# Mutating a nanobody against a bacterial putative Se/S carrier protein

The target is a bacterial putative Se/S carrier protein-like domain-containing protein.

Target sequence: MEYTAVFYTHSGAIKYDKFLREQSVKCQLMPVPRALSTSCGIGIRFTYDGDISLIVSSDIEKIFKATASGYELIYENE

Starting nanobody, numbered sequentially rather than by an antibody scheme: QVQLQESGGGLVQAGGSLRLSCAASGRTSSVHYVGWFRQAPGKEREFVATVRLSDGSTVYADFVKGRFTLSRDNAKNMVYLQMNSLKPEDTAVYYCGASNFATVPTSESYYKYWGQGTQVTVSS

Co-folded model of the target and the binder:
């Protein structure tokens, strides 16, 4: 499953990228697509087949799943 | 933060009914689901039911088999679990939880905020 995480801060995105790479999760830092509202302009696209609820961190603002019609919101932090 | 308060638990004879309430307060705008879990002594917390706050759609655990009905009142920030045809095996502490996941959350790891729990005891 392909996801896009968006973050509150650039440092939060960098920290999460390191976390995913340490777990051998295929991921890529990227500019946040214009269709997504966010506090920070950097996001992470990643592929994960496990339980997404187990890898959410407090630095993540939102997580989206890519769809044929755009993006589906799957997680929203406060 | 989101604060949750359960109420409505108690002692009831087998075949009886109880209505549990979950009052939500605080910053609830990012909460998509409110759900109920239960935990009997010596057992793990198990999923009972969850409701999507935006449209009221519900998902129930298989053991419910139509005996429980979950509803929400968004104006009052309340969620209700109507429990009918209660059995001794329904005896547990019942917890309400709030989830920021927009997909159906049937596992406790999806829930960030929890109430203190309310005891339900069903005697034979």
């Amino acid at each position: 499953m392909e996801y896009t995480a968006v973050f509150y801060t650039h440092s939060g995105a960098i920290k999460y990228d390191k976390f995913l790479r340490e777990q051998s999760v295929k991921c890529q830092l990227m500019p946040v697509p214009r269709a997504l509202s966010t506090s920070c302009g950097i996001g992470i696209r990643f592929t994960y087949d496990g339980d997404i609820s187990l890898i959410v961190s407090s630095d993540i603002e939102k997580i989206f799943k890519a769809t044929a019609s755009g993006y589906e919101l799957i997680y929203e932090n406060e | 933060q989101v604060q949750l308060q359960e109420s409505g638990g108690g002692l009831v004879q087998a075949g009886g009914s109880l209505r549990l309430s979950c009052a939500a307060s605080g910053r609830t705008s990012s909460v998509h689901y409110v759900g109920w879990f239960r935990q009997a002594p010596g057992k793990e917390r198990e999923f009972v039911a969850t409701v999507r706050l935006s449209d009221g759609s519900t998902v129930y655990a298989d053991f419910v088999k139509g005996r429980f009905t979950l509803s929400r009142d968004n104006a009052k920030n309340m969620v209700y679990l109507q429990m009918n045809s209660l059995k001794p095996e329904d005896t547990a502490v019942y917890y309400c939880g709030a989830s920021n996941f927009a997909t159906v959350p049937t596992s406790e790891s999806y829930y960030k905020y929890w109430g203190q729990g309310t005891q339900v005891t069903v005697s034979s």

Every structure and binding outcome here is a computed prediction, with no laboratory measurement behind it.

Variant 1. Y110A and K112R, both in the nanobody's CDR3, together raise predicted affinity. Y110 hydrogen-bonds to target D51 and rests against S53, whereas alanine only grazes S53. R112 keeps the lysine's hydrogen bond to target N77 and adds one to Y75, as its broad guanidinium group allows. Elsewhere, nanobody S107 takes over bonding to target D51, and nanobody S30 gains a hydrogen bond to target E76. Neither mutation can be credited alone, and both go forward in the current lead.

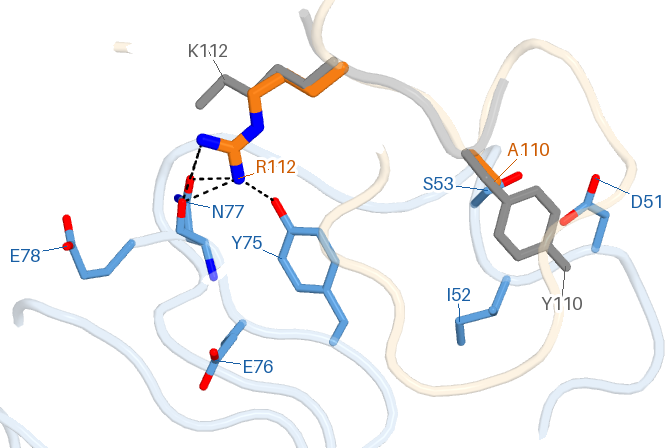
Y110A and K112R near target D51, S53, Y75 and N77, with old side chains in gray, new ones in orange and target residues in blue. Dashes in these pictures mark polar contacts in a single prediction; the discussion ignores those that don't recur across predictions.

Variant 2. With H32W in CDR1, the nanobody is predicted to bind worse than the current lead. The histidine only brushes target L73 and E76, while tryptophan settles against L73 on the target's strand. However, nanobody S30 loses its hydrogen bond and packing with target E76, suggesting that the larger ring makes its contact at a neighbor's expense. H32 stays.

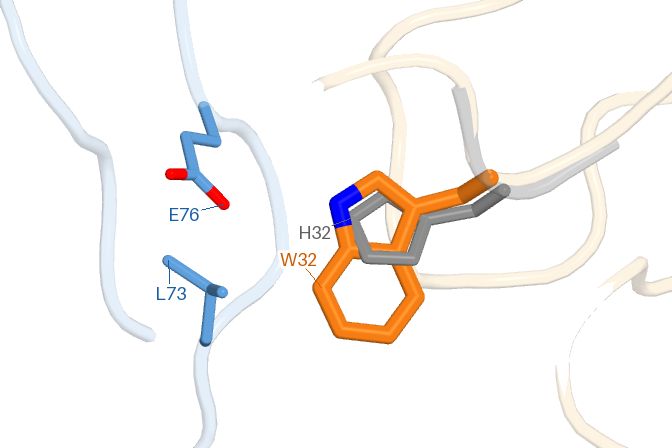
H32W beside target L73 and E76.

Variant 3. The CDR3 pair T103E and S109N scores far below the current lead. In the lead, T103 lies against target I74 and S109 hydrogen-bonds to S53 in the target's short helix. The variant cannot be placed reliably on the target, so its contacts offer no explanation. A charge beside the hydrophobic I74 or a longer side chain at the helix could be responsible, and both mutations are dropped.

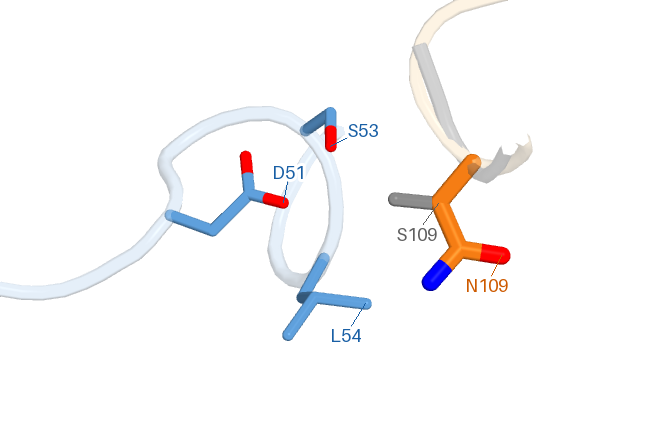
S109N near target D51, S53 and L54, with the variant laid onto the earlier design's pose.

Variant 4. A102V, in CDR3, lowers predicted affinity. Like alanine, valine touches target L73 and I74 and forms a backbone hydrogen bond with I74. The losses are nearby: nanobody S30 parts from target E76, and nanobody N100 loses its side-chain bond to the E76 backbone. Valine branches right beside the main chain, which may shift the loop without reaching any new partner. The lead is unchanged.

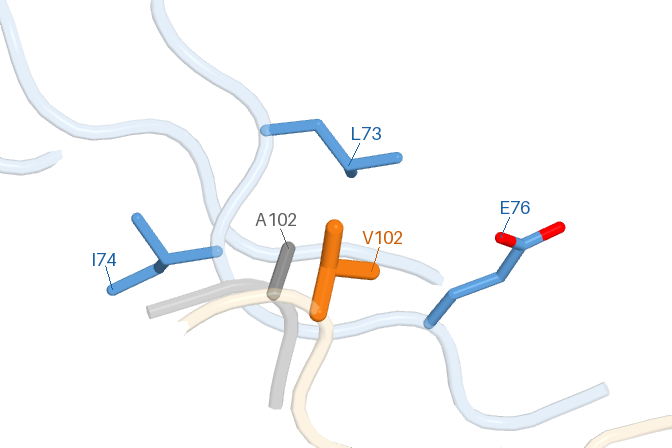
A102V with target L73, I74 and E76.

Variant 5. The CDR3 mutation N100L scores above the current lead. Leucine keeps the asparagine's packing against target Y75 and its backbone hydrogen bond with E76, but cannot make the side-chain bond. Nanobody Y113 gains packing against target E78, while nanobody S30 loses its hold on E76. A nonpolar side chain plausibly suits the Y75 ring better. The S30 contacts evidently can be spared here, so their loss may not fully explain variants 2 and 4. N100L is carried forward.

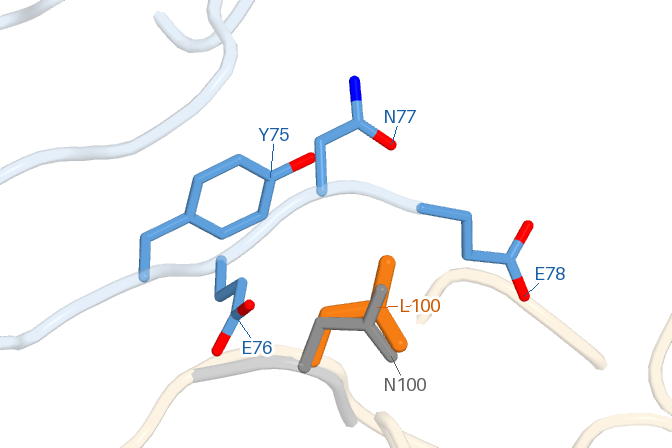
N100L alongside target Y75, E76, N77 and E78.

Variant 6. With S109E in CDR3, predicted affinity falls sharply. Serine hydrogen-bonds to target S53 and touches L54. Glutamate keeps the L54 contact, but gives up the hydrogen bond and brings its negative charge close to target D51. Repulsion between the two carboxylates, added to the missing bond, is the likely cause. The lead keeps S109.

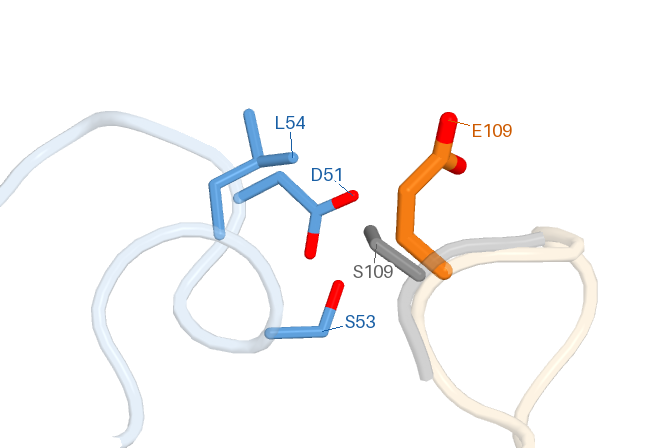
S109E next to target D51, S53 and L54.

Variant 7. Combining F101Y and S107I in CDR3 gives a nanobody predicted to bind far worse. In the current lead, F101 nestles among target I52, S53, V56 and Y75, a largely hydrophobic patch spanning helix and strand, and S107 hydrogen-bonds to target D51. The variant has no dependable modelled pose. Tyrosine brings a hydroxyl to a greasy site and isoleucine removes one from a polar site, so either could be at fault. Neither is kept.

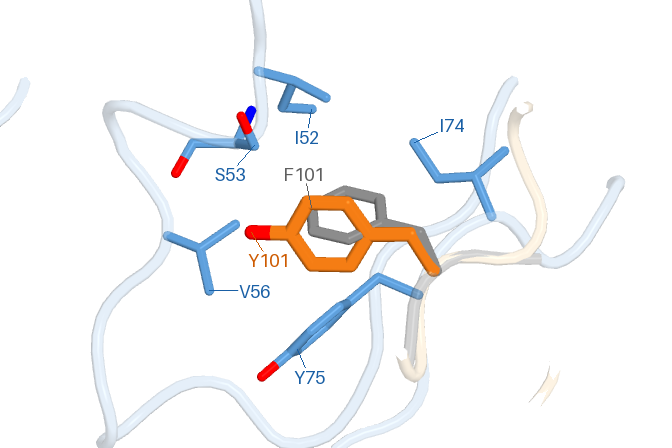
F101Y among target I52, S53, V56 and Y75, with the variant superimposed on the earlier design's pose.

Variant 8. F101I and Y113I, which replace two CDR3 rings with isoleucine, score far below the current lead. Y113 both rests against target E78 and hydrogen-bonds to it, a bond that an isoleucine side chain cannot make. At position 101, isoleucine remains hydrophobic but may be too short to span the patch from target I52 to Y75. With the complex uncertain and two positions changed, the cause stays open, and the pair is discarded.

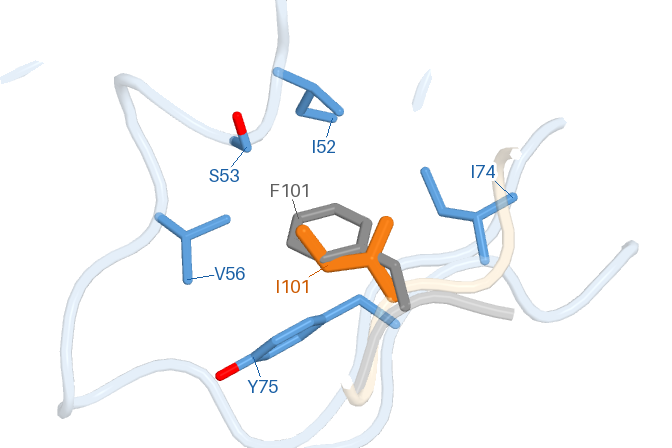
F101I with target I52, S53, V56 and Y75, shown on the earlier design's pose.

Variant 9. F101Y on its own is predicted to bind far worse than the current lead. Again no reliable pose emerges, so the added hydroxyl is enough to produce a loss like that of variant 7 without S107I. The patch formed by target I52, S53, V56 and Y75 probably has no room for it, or no partner to repay its separation from water. F101 remains.

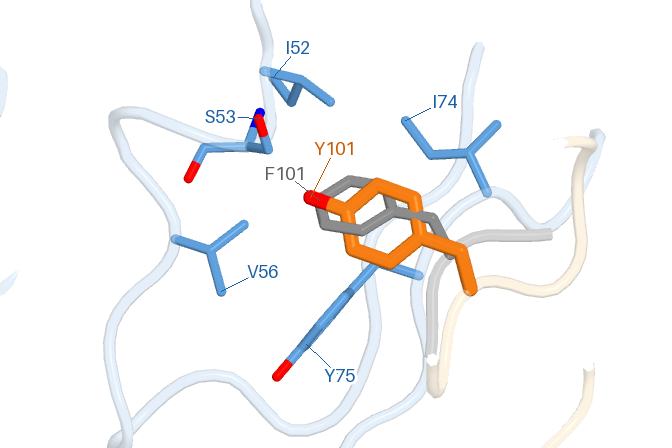
F101Y and target I52, S53, V56, I74 and Y75.

Variant 10. With S30R in CDR1 and A102Y in CDR3, predicted affinity rises sharply. S30 touches only target E78, whereas arginine lies against both E76 and E78, forms a salt bridge with E76 and hydrogen-bonds to the N77 backbone. A long, positive side chain is a natural match for this acidic end of the target. Y102 preserves alanine's contacts with target L73 and I74, including the backbone bond, and adds packing against Y75 and a hydrogen bond to E76. Its ring thus reaches partners that valine does not. Nanobody L100 meanwhile trades its backbone bond with target E76 for contact with E78. The gain belongs to the pair, and both mutations enter the current lead.

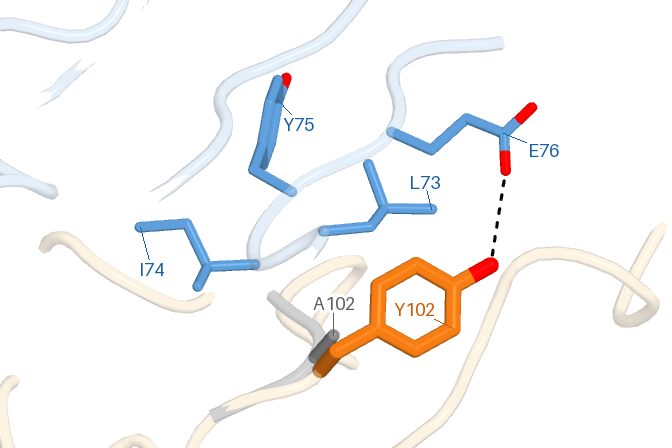
A102Y along target L73, I74, Y75 and E76.

Variant 11. The adjacent CDR3 mutations S109A and A110I score far below the current lead. In the lead, S109 touches target S53 and L54 and hydrogen-bonds to S53, which also bonds to the backbone of nanobody A110. The variant's position on the target is uncertain. Removing the serine hydroxyl or crowding the helix with isoleucine might undo this close arrangement, and both mutations are left behind.

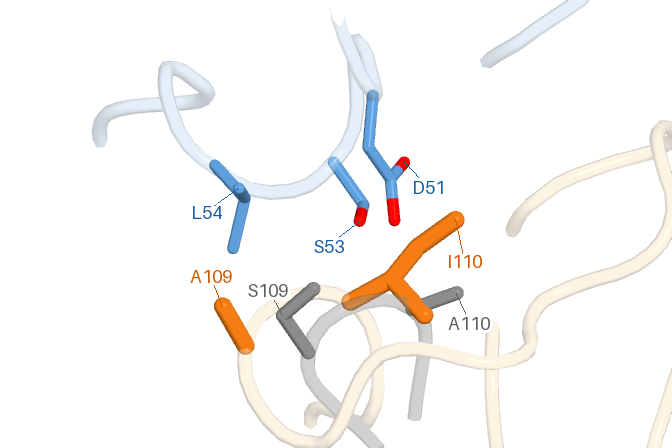
S109A and A110I near target D51, S53 and L54.

Variant 12. R30H in CDR1, together with Y113K in CDR3, lowers predicted affinity. Histidine still touches target E76 and E78, but lacks arginine's salt bridge and its bond to the N77 backbone. K113 finds no lasting partner, although its charge might seem suited to target E78, which the tyrosine holds. E78 also loses its packing with nanobody L100 and its salt bridge with R112. Either mutation could account for the decline, and the lead stands.

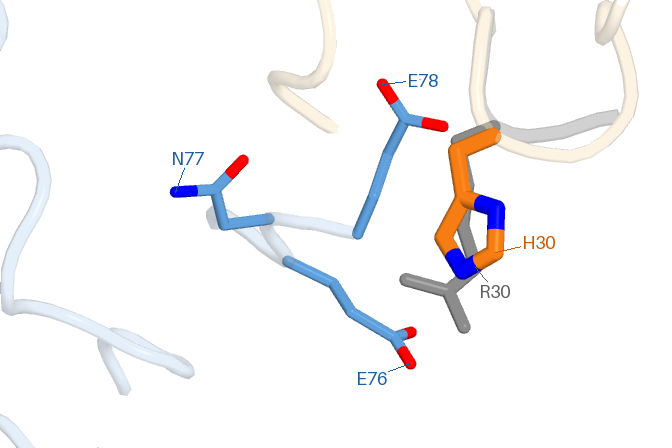
R30H beside target E76, N77 and E78.

Variant 13. A nanobody carrying Y102T and S109E in CDR3 is predicted to bind far worse. Threonine keeps the packing and backbone bond with target I74 and bonds to the L73 backbone, but no longer reaches Y75 or E76. E109 again sits near the like charge of target D51, and both it and nanobody A110 lose their hydrogen bonds to target S53. Nanobody R30 and L100 also slip away from target E78. Since S109E alone is very costly in variant 6, threonine's share is unclear. Neither mutation is adopted.

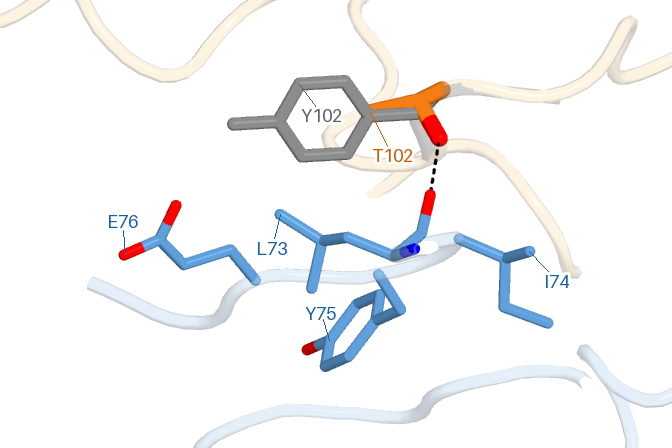
Y102T with target L73, I74, Y75 and E76.

Variant 14. When F101D and T103G are made in CDR3, predicted affinity falls steeply. No trustworthy pose is available to show new contacts. Aspartate would put a short, charged group where phenylalanine covers the hydrophobic patch, and glycine removes the side chain that meets target I74. Both are plausible liabilities that this variant cannot separate, and the current lead is retained.

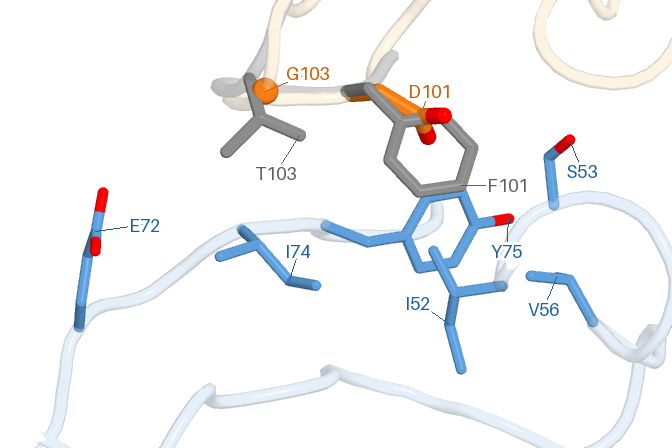
F101D and T103G near target I52, V56, I74 and Y75, with the variant overlaid on the earlier design's pose.

Variant 15. Y102F, in CDR3, scores about level with the current lead. Phenylalanine keeps the packing against target L73, I74 and Y75 and the backbone bond with I74, losing only the hydrogen bond to E76. The hydroxyl therefore seems to add little here, in contrast to position 101, where the same small chemical difference matters greatly. With no clear gain, Y102 stays.

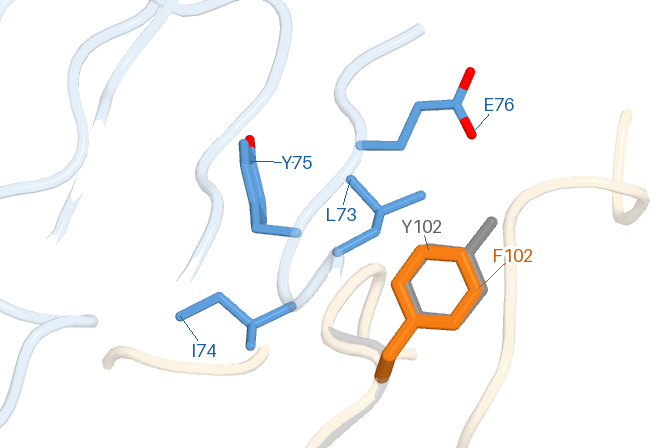
Y102F beside target L73, I74, Y75 and E76.

Variant 16. The single CDR3 mutation T103G is predicted to bind far worse than the current lead. Threonine sits against target I74, which glycine scarcely reaches, and neighboring nanobody Y102 loses its contact with target Y75. Glycine also makes a backbone more flexible, so threonine may both supply packing and steady the loop along the target's strand. T103 is kept.

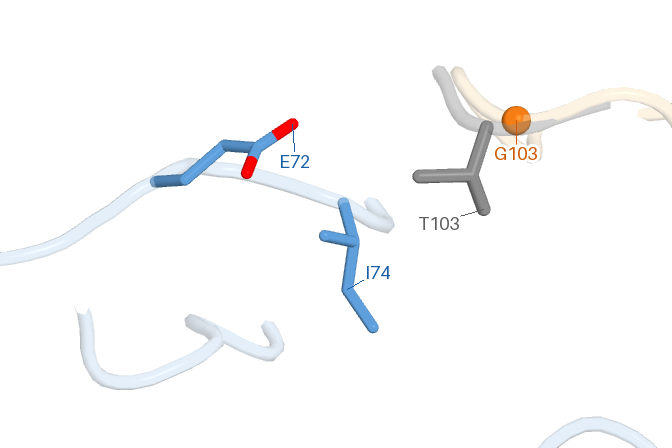
T103G with target E72 and I74.

Variant 17. Pairing Y102F with Y113K in CDR3 makes predicted affinity fall. F102 again gives up only the hydrogen bond to target E76. K113 makes no stable contact in place of the tyrosine's hold on target E78, and nanobody R112 loses its bonds to target Y75 and N77 and its salt bridge with E78. Because Y102F alone is about neutral, Y113K is the likely cause, perhaps because the tyrosine helps to position R112 and target E78. It could likewise explain variant 12 without any cost from R30H. The lead does not change.

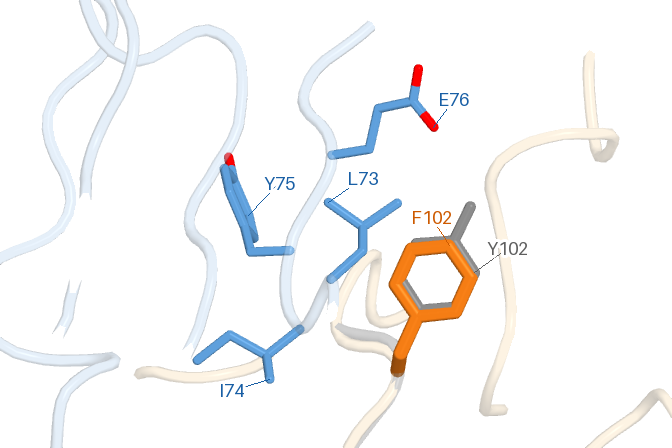
Y102F, in the variant also carrying Y113K, near target L73, I74, Y75 and E76.

The best design overall is variant 10, which carries S30R, N100L, A102Y, Y110A and K112R. It is predicted to bind far better than the starting nanobody, and its interface is modelled with confidence.

Final sequence: QVQLQESGGGLVQAGGSLRLSCAASGRTSRVHYVGWFRQAPGKEREFVATVRLSDGSTVYADFVKGRFTLSRDNAKNMVYLQMNSLKPEDTAVYYCGASLFYTVPTSESAYRYWGQGTQVTVSS

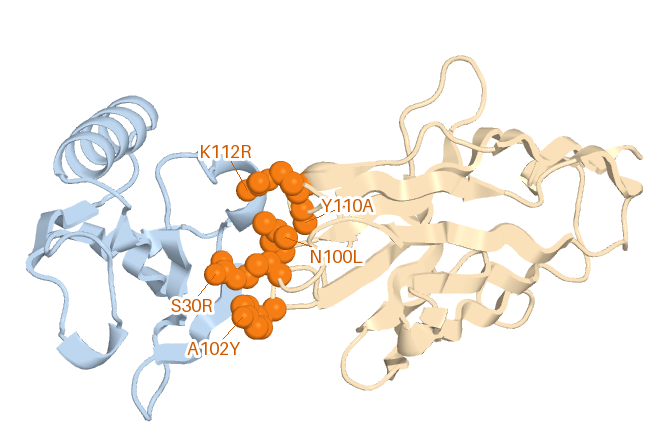
The whole final complex, with the target in pale blue, the nanobody in pale orange and the side chains that differ from the start as orange spheres.

Against this target, the predictions favor a CDR3 that lays mostly nonpolar side chains along the strand around L73, I74 and Y75. On the nanobody, that means leucine at 100, phenylalanine at 101 reaching toward target I52 and V56, and threonine at 103 against target I74. Tyrosine and phenylalanine serve about equally at 102, although the gain from a ring there is seen only together with R30.

Around this core, the predictions favor small residues facing target D51 and S53, namely serines at nanobody positions 107 and 109 and alanine at 110. The target's acidic end, E76 to E78, is best met by arginines at 30 and 112 and a tyrosine at 113. Much of the support for these outer positions comes from paired mutations, so their individual shares are less certain. The clearest things to avoid are a hydroxyl on the ring at 101, glycine at 103 and glutamate at 109, with smaller predicted penalties for tryptophan at 32, valine at 102 and probably lysine at 113.